A nanobody against a VapC45 PIN-like domain

The starting design is a nanobody set against a helix and neighbouring strands of a VapC45 PIN-like domain-containing protein from Actinomycetota. All structures and binding effects here are model predictions, and experiments might show something different. Numbering runs sequentially along each chain and follows no antibody scheme.

Target sequence: MAARFFVDENDLALGKALAAMHDGVVYPGHPELPEVPRRTQDDLWLPVIGERQLVVITRDRRIRYRPVEKRAWVDHRVRGFVLTGTGSQSTTDSLAILERHWSALTALAEERPVGPWMHAVTTGSVREVDLS

Starting nanobody: DVQLVESGGGLVQPGGSLRLSCAYSGSGSRVFGVDWYRQAPGKERELVAGITSGGRNYADSTNYADSVKGRFTISRDSAKNTVYLQMNSLKPEDTAVYYCNANALRGLNVNNYWGQGTQVTVSS

A model of the two together, with the target as the first chain:
């Protein structure tokens, strides 16, 4: 099975759009992810993401700087992509960025099965974030 | 690092056809998709067409600017590391320098690269 992705509830419309376009994309409330219903708190779904080896996609670019969320990401060995920059300000813009990079994101996820790691994604780049 | 080389431009009469090529290369780099842009004199660079590999589970994805839909076709030949733009029913307003643009994965990072461009002139 190819890499599977989880889009957090920060942009549920993005998660639904990606799931319609690609196999292996889930989001809170998705039938294939009963452990993570809608409105599940971060501390409850992060362990599930780690256990299921899902790769997070999020528009919450501040997750790189919040100590509690960053520590949880590291502790649960989460792997993921954070959309950053001015080109990710809407669901439509975020979808375009992810589609532009989709094969690269898939390759990174499949080649790095062991977390924790995080990459920042813009229109023109995908760059590793220092989690240390 | 990654090199993109456009070719196939030239002078053509209205209604004519041209096929542009974008050959890409680079040690240790993987290119999953290529966009064609164009820039006419006095205008901003604009997206014309793009093609992205859908990975192992999906067909390639293509997109086109409204102004070229039905006239231009983008395609790729992975064996030759080349993307093509077939341009049919050319109009004077298609006159521009055409550039290919690609994101390439090298190591753990993806970066953006441009070619130097190829001139297309549609004139009587």
């Amino acid at each position: 099975m190819a890499a599977r992705f989880f889009v957090d509830e920060n942009d549920l419309a993005l998660g639904k759009a990606l799931a319609a376009m690609h196999d292996g994309v889930v989001y809170p409330g998705h039938p294939e992810l009963p452990e993570v219903p809608r409105r599940t708190q971060d501390d409850l779904w992060l362990p599930v993401i780690g256990e299921r080896q899902l790769v997070v996609i999020t528009r919450d670019r501040r997750i790189r700087y919040r100590p509690v969320e960053k520590r949880a990401w590291v502790d649960h060995r989460v792997r993921g992509f954070v959309l950053t920059g001015t080109g990710s300000q809407s669901t439509t813009d975020s979808l375009a960025i992810l589609e532009r990079h989709w094969s690269a994101l898939t390759a990174l996820a499949e080649e790095r099965p062991v977390g924790p790691w995080m990459h920042a994604v813009t229109t023109g780049s995908v760059r590793e974030v220092d989690l240390s | 690092d990654v090199q993109l080389v456009e070719s196939g431009g030239g002078l053509v009469q209205p209604g004519g056809s041209l096929r542009l090529s974008c050959a890409y290369s680079g040690s240790g780099s993987r290119v999953f998709g290529v966009d064609w842009y164009r820039q006419a004199p006095g205008k901003e660079r604009e997206l014309v067409a793009g093609i992205t590999s859908g990975g192992r589970n999906y067909a390639d994805s293509t997109n086109y600017a409204d102004s070229v839909k039905g006239r231009f076709t983008i395609s790729r030949d992975s064996a030759k590391n080349t993307v093509y733009l077939q341009m049919n029913s050319l109009k004077p307003e298609d006159t521009a320098v055409y550039y290919c643009n690609a994101n390439a994965l090298r190591g753990l990072n993806v970066n953006n690269y441009w070619g130097q461009g190829t001139q297309v002139t549609v004139s009587s």

On the target's helix, Glu111 and Arg100 form salt bridges with Arg30 and Asp35 of the nanobody's CDR1, while nanobody Phe32 rests on Ser103, Ala104 and Ala107. CDR2 hydrogen-bonds to target Ser103. CDR3 reaches the strands, where its Val110 pairs backbone to backbone with target Val126. Replacements are always in the nanobody, and each variant is compared with the parent sequence, the best design up to that point.

Thr52Asn + Gly107Ile is expected to reduce affinity sharply. Neither original residue, in CDR2 and CDR3 respectively, has a steady target contact, and the variant yields no reliable binding arrangement. The contacts offer no explanation, although the loop may need the flexibility of glycine.

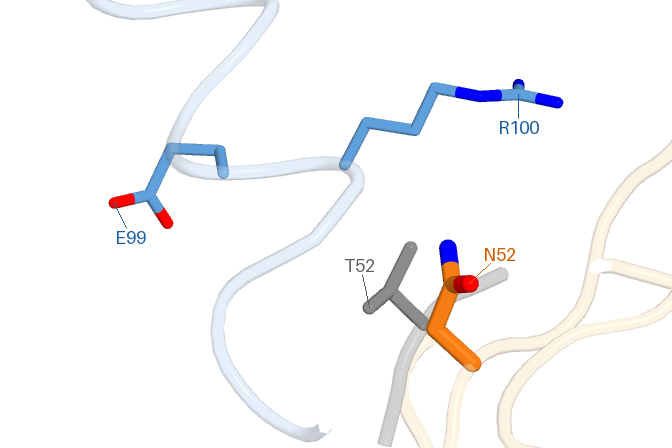
Thr52Asn beside target Glu99 and Arg100, with the old side chain gray, the new one orange and target residues blue. Dashes in these pictures mark polar contacts in a single prediction; only those that persist from model to model count as bonds in the text.

Asn103Thr + Asn109Asp, both in CDR3, scores far below the parent sequence and cannot be placed with confidence. Asn103 only grazes the target, but Asn109 lies against target Arg127 and hydrogen-bonds to the backbone of Glu128. Aspartate there might be repelled by that glutamate.

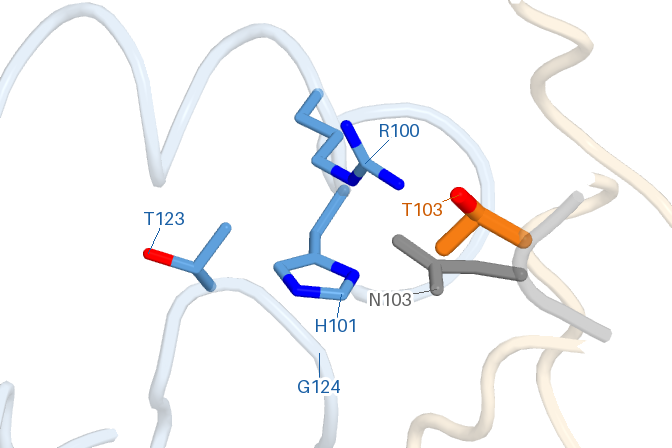
Asn103Thr, overlaid on the earlier pose, near target Arg100 and His101.

For Arg30Ser + Asn103Phe, predicted affinity falls steeply and no dependable pose emerges. Serine cannot replace the salt bridge from Arg30 to target Glu111, and phenylalanine may be too bulky for the space near target Arg100 and His101.

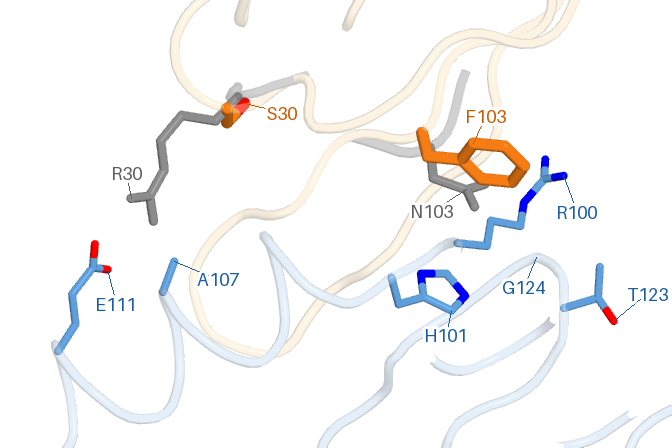
Arg30Ser and Asn103Phe, overlaid on the earlier pose, with target Glu111, Arg100 and His101.

Gly33Val + Thr52Phe + Ser53Asn is expected to enhance affinity and becomes the parent sequence. Positions 33 and 52 previously had no steady contact. Now Val33 packs against target Arg100, and Phe52 against Glu99 and Arg100, plausibly covering the nonpolar stems of these charged side chains. Asn53 keeps the backbone hydrogen bond to target Ser103, and nanobody Asn103 takes over from Asn101 in hydrogen-bonding to target Arg100.

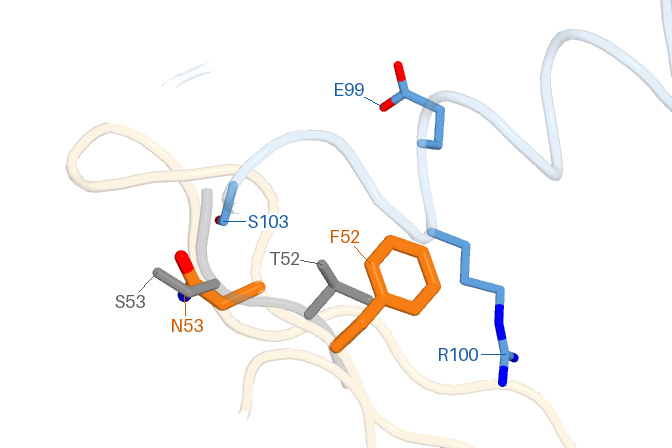
Thr52Phe and Ser53Asn with target Glu99, Arg100 and Ser103.

Val33Gly + Gly55Arg scores far below this parent sequence. Position 33 loses its packing on target Arg100, and Arg55 merely brushes target Trp102 and Ser103, where Gly55 made a backbone hydrogen bond to the serine. The nanobody shifts, parting its Phe52 from target Glu99 and losing the bond from its Asn103 to Arg100. Arginine may be hard to accommodate so near the helix.

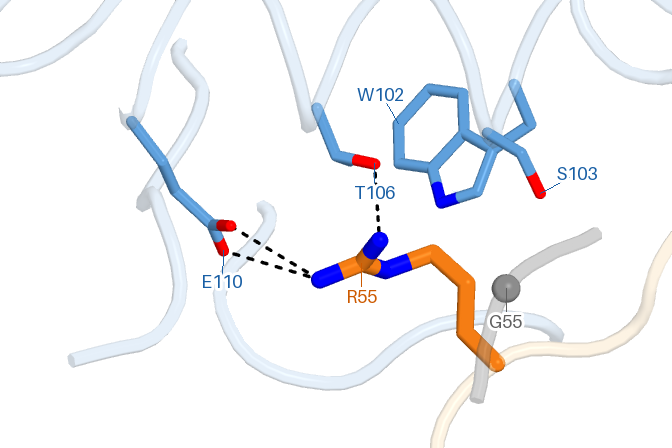
Gly55Arg near target Trp102 and Ser103.

Tyr58His + Leu105Tyr is expected to reduce affinity greatly, leaving the pose uncertain. In the parent sequence, Tyr58 of CDR2 hydrogen-bonds to the backbone of target Met21 and packs on His22, while Leu105 of CDR3 meets target Leu108. A larger, more polar tyrosine could disrupt that leucine pairing.

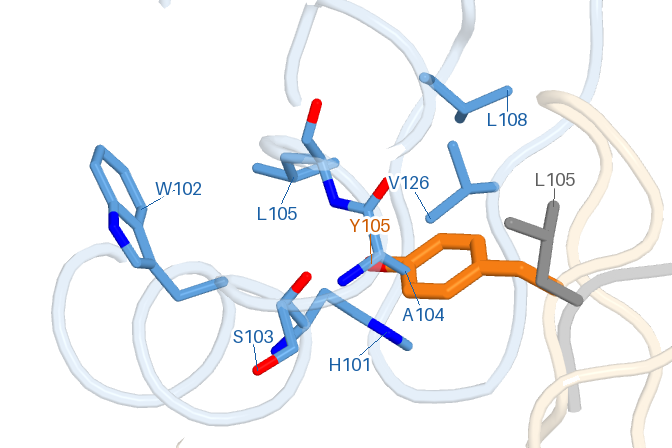
Leu105Tyr, overlaid on the earlier pose, near target Ala104, Leu108 and Val126.

Phe32Met + Phe52Gly + Val110Ile also scores far lower, with no trustworthy pose. It removes the rings that cover target Ser103 and Ala104 (Phe32) and Glu99 and Arg100 (Phe52), and enlarges the residue paired with target Val126. Lost helix packing is a plausible cause, but the effects cannot be separated.

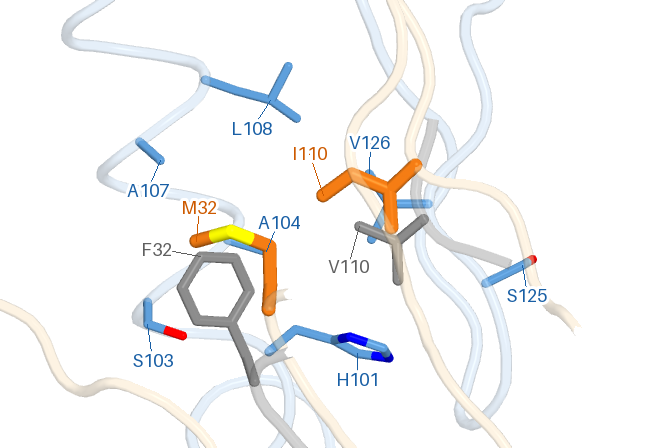
Phe32Met and Val110Ile with target Ser103, Ala104 and Val126.

Gly54Ala + Arg56Pro, in CDR2, scores above the parent sequence and is carried forward. Gly54 made only glancing contact, whereas Ala54 packs on target Trp102 and forms a backbone hydrogen bond to Ser103. Position 56 has no steady contact before or after. Both replacements restrict backbone motion and may steady the loop.

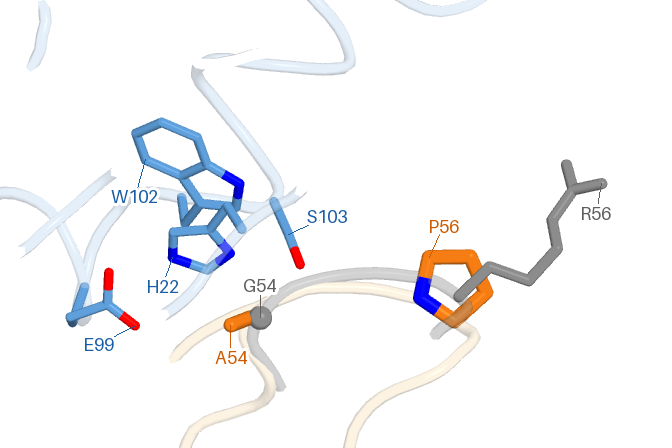
Gly54Ala and Arg56Pro near target Trp102 and Ser103.

Tyr58Leu + Arg106Val is expected to enhance affinity further, and the parent sequence takes on both. The contacts do not account for this gain. Leu58 gives up the tyrosine's interactions with target Met21 and His22, and position 106 in CDR3 has no steady contact as either residue. Ala54 also loses its packing on target Trp102, and Gly55 its bond to target Ser103. Tyr58 thus appears dispensable, which casts suspicion on Leu105Tyr in the earlier pair.

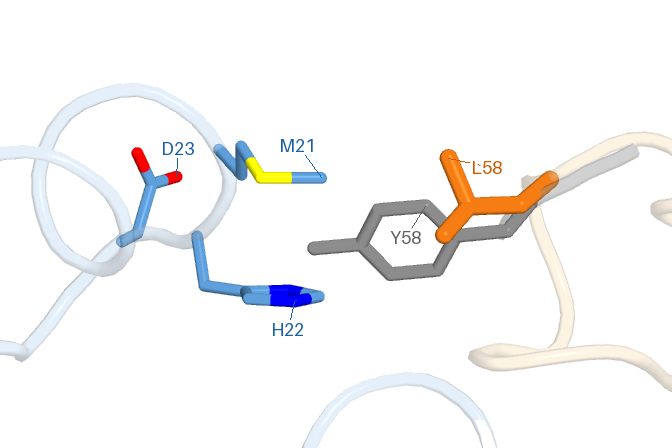
Tyr58Leu beside target Met21, His22 and Asp23.

With Asn109Gln + Asn111Gln, expected affinity drops markedly. Gln109 hydrogen-bonds to target Glu128 but lacks the asparagine's packing on Arg127, and Gln111 loses the hydrogen bond to that arginine. The amide chemistry is unchanged, so side-chain length seems to matter along this strand.

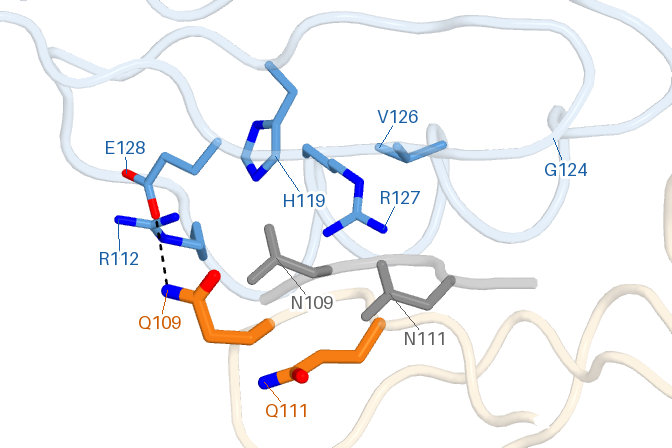
Asn109Gln and Asn111Gln with target Arg127 and Glu128.

Ala54Gly + Leu108Gly scores below the parent sequence. Position 54 loses its backbone bond to target Ser103, although Gly55 regains one. In CDR3, Gly108 keeps the backbone bond to target His119 but has no side chain to pack on Arg112. Lost packing and looser loops may both contribute.

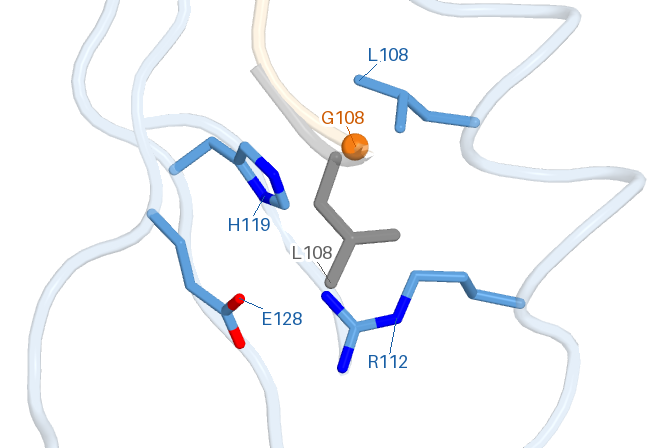
Leu108Gly near target Arg112 and His119.

Phe32Gly + Phe52Pro is expected to reduce affinity by a wide margin. Gly32 scarcely reaches the Ser103 and Ala104 patch of the target, Pro52 no longer packs on Glu99 and Arg100, and Asn53 loses its bond to target Ser103. Added contacts from Arg30 to target Ala107 and from Asn112 to target Gly124 apparently cannot offset the bared helix surface.

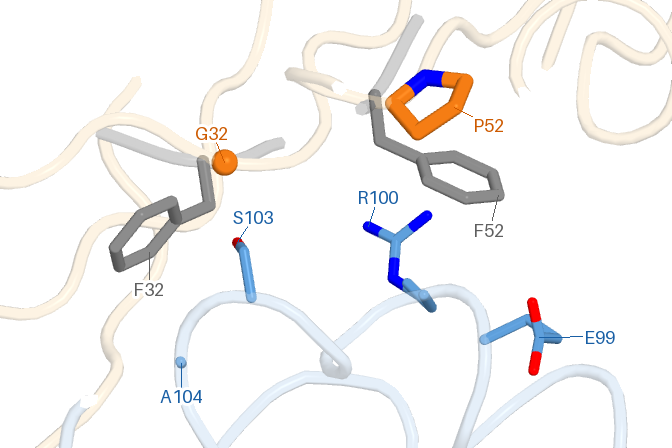
Phe32Gly and Phe52Pro with target Glu99, Arg100, Ser103 and Ala104.

Arg30Tyr + Asn103Asp + Leu108His scores far below the parent sequence. Asp103 turns the hydrogen bond with target Arg100 into a salt bridge. His108 retains the leucine's contacts and adds packing on target Leu108 and a hydrogen bond to Glu128. Tyr30, however, loses the salt bridge to target Glu111, which may outweigh these additions.

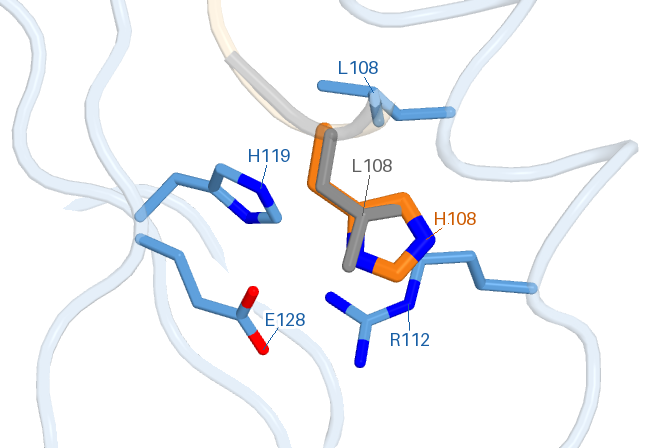
Leu108His among target Leu108, Arg112, His119 and Glu128.

A large reduction in affinity is expected for Leu58Ile + Leu108Gly + Asn109Leu. Position 58 stays free of steady contacts, while Gly108 and Leu109 only skim the target, giving up the interactions with its Arg112, His119, Arg127 and Glu128. The pose moves, and Val110 meets target Leu108 in place of nanobody Leu105. The links to target Glu111 from Arg30 and to Arg100 from Asn103 also break, suggesting that this CDR3 stretch positions the whole nanobody.

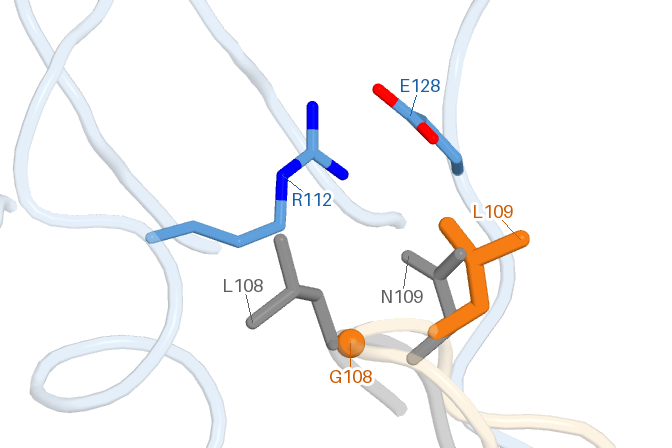
Leu108Gly and Asn109Leu near target Arg112 and Glu128, with the old binder overlaid on the new pose.

Arg30Leu + Asn109His + Asn111Gly scores far lower as well. Leu30 loses the salt bridge to target Glu111, and Gly111 the hydrogen bond to target Arg127. His109 leaves that arginine and bonds to target Arg112 and Glu128. The nanobody shifts and finds other helix contacts, but its Asn103, Leu105 and Leu108 lose their links to target Arg100, Leu108 and His119, respectively.

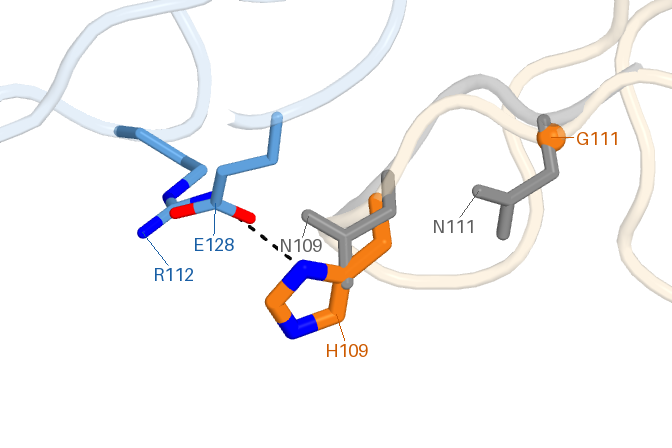
Asn109His and Asn111Gly near target Arg112 and Glu128, with the old binder overlaid on the new pose.

Phe52Val + Asn103Asp leaves expected affinity essentially unchanged, and the parent sequence is retained. Val52 still packs on target Arg100 but no longer on Glu99. Asp103 forms a salt bridge with that arginine in place of a hydrogen bond, and Gly55 regains its bond to target Ser103. The changes may offset one another, or each may matter little.

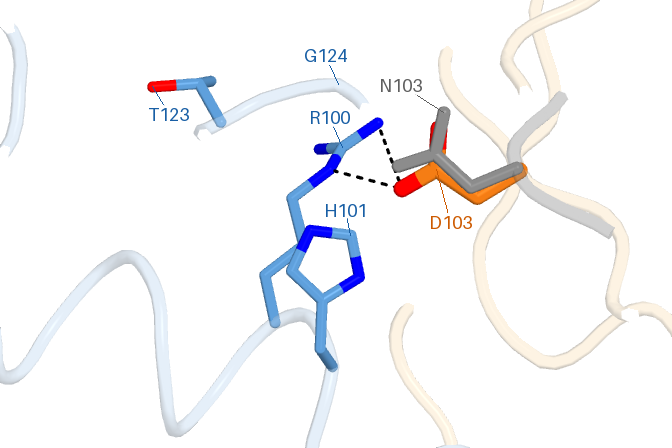
Asn103Asp with target Arg100, His101, Thr123 and Gly124.

The best design carries Gly33Val + Thr52Phe + Ser53Asn + Gly54Ala + Arg56Pro + Tyr58Leu + Arg106Val. It scores far above the starting design, and its interface is predicted with confidence.

Final nanobody: DVQLVESGGGLVQPGGSLRLSCAYSGSGSRVFVVDWYRQAPGKERELVAGIFNAGPNLADSTNYADSVKGRFTISRDSAKNTVYLQMNSLKPEDTAVYYCNANALVGLNVNNYWGQGTQVTVSS

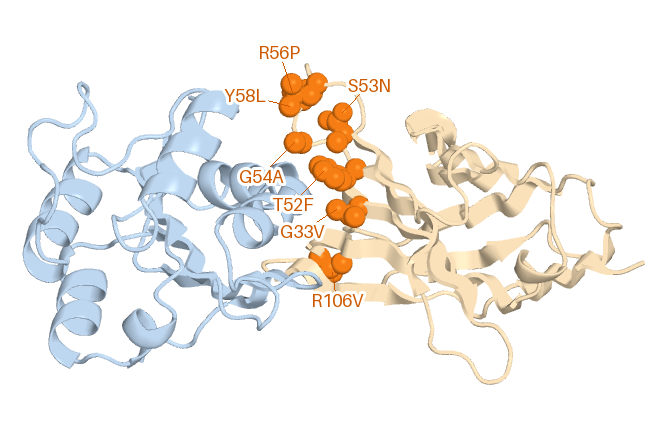
The final complex, with the target pale blue, the nanobody pale orange and side chains that differ from the start as orange spheres.

Because replacements always come in groups, preferences at single positions are inferences. On the helix, the predictions favor surrounding target Arg100 with nonpolar packing from Val33 and Phe52, a salt bridge from Asp35 (never varied) and a polar partner at nanobody position 103. Valine at 52 with aspartate at 103 does about as well. They also favor Arg30 opposite target Glu111, the Phe32 ring over target Ser103 and Ala104, and backbone bonds from Asn53 and Ala54 to that serine.

In CDR3, the predictions favor Leu105 against target Leu108, a side chain such as leucine at 108 against target Arg112, Val110 paired with target Val126, and short asparagine amides at 109 and 111 beside target Arg127. They argue against losing the charge at 30, stripping the packing side chains at 32, 33, 52 or 108, adding bulk at 55 or 105, and replacing Asn109 or Asn111, even when the newcomer makes hydrogen bonds of its own.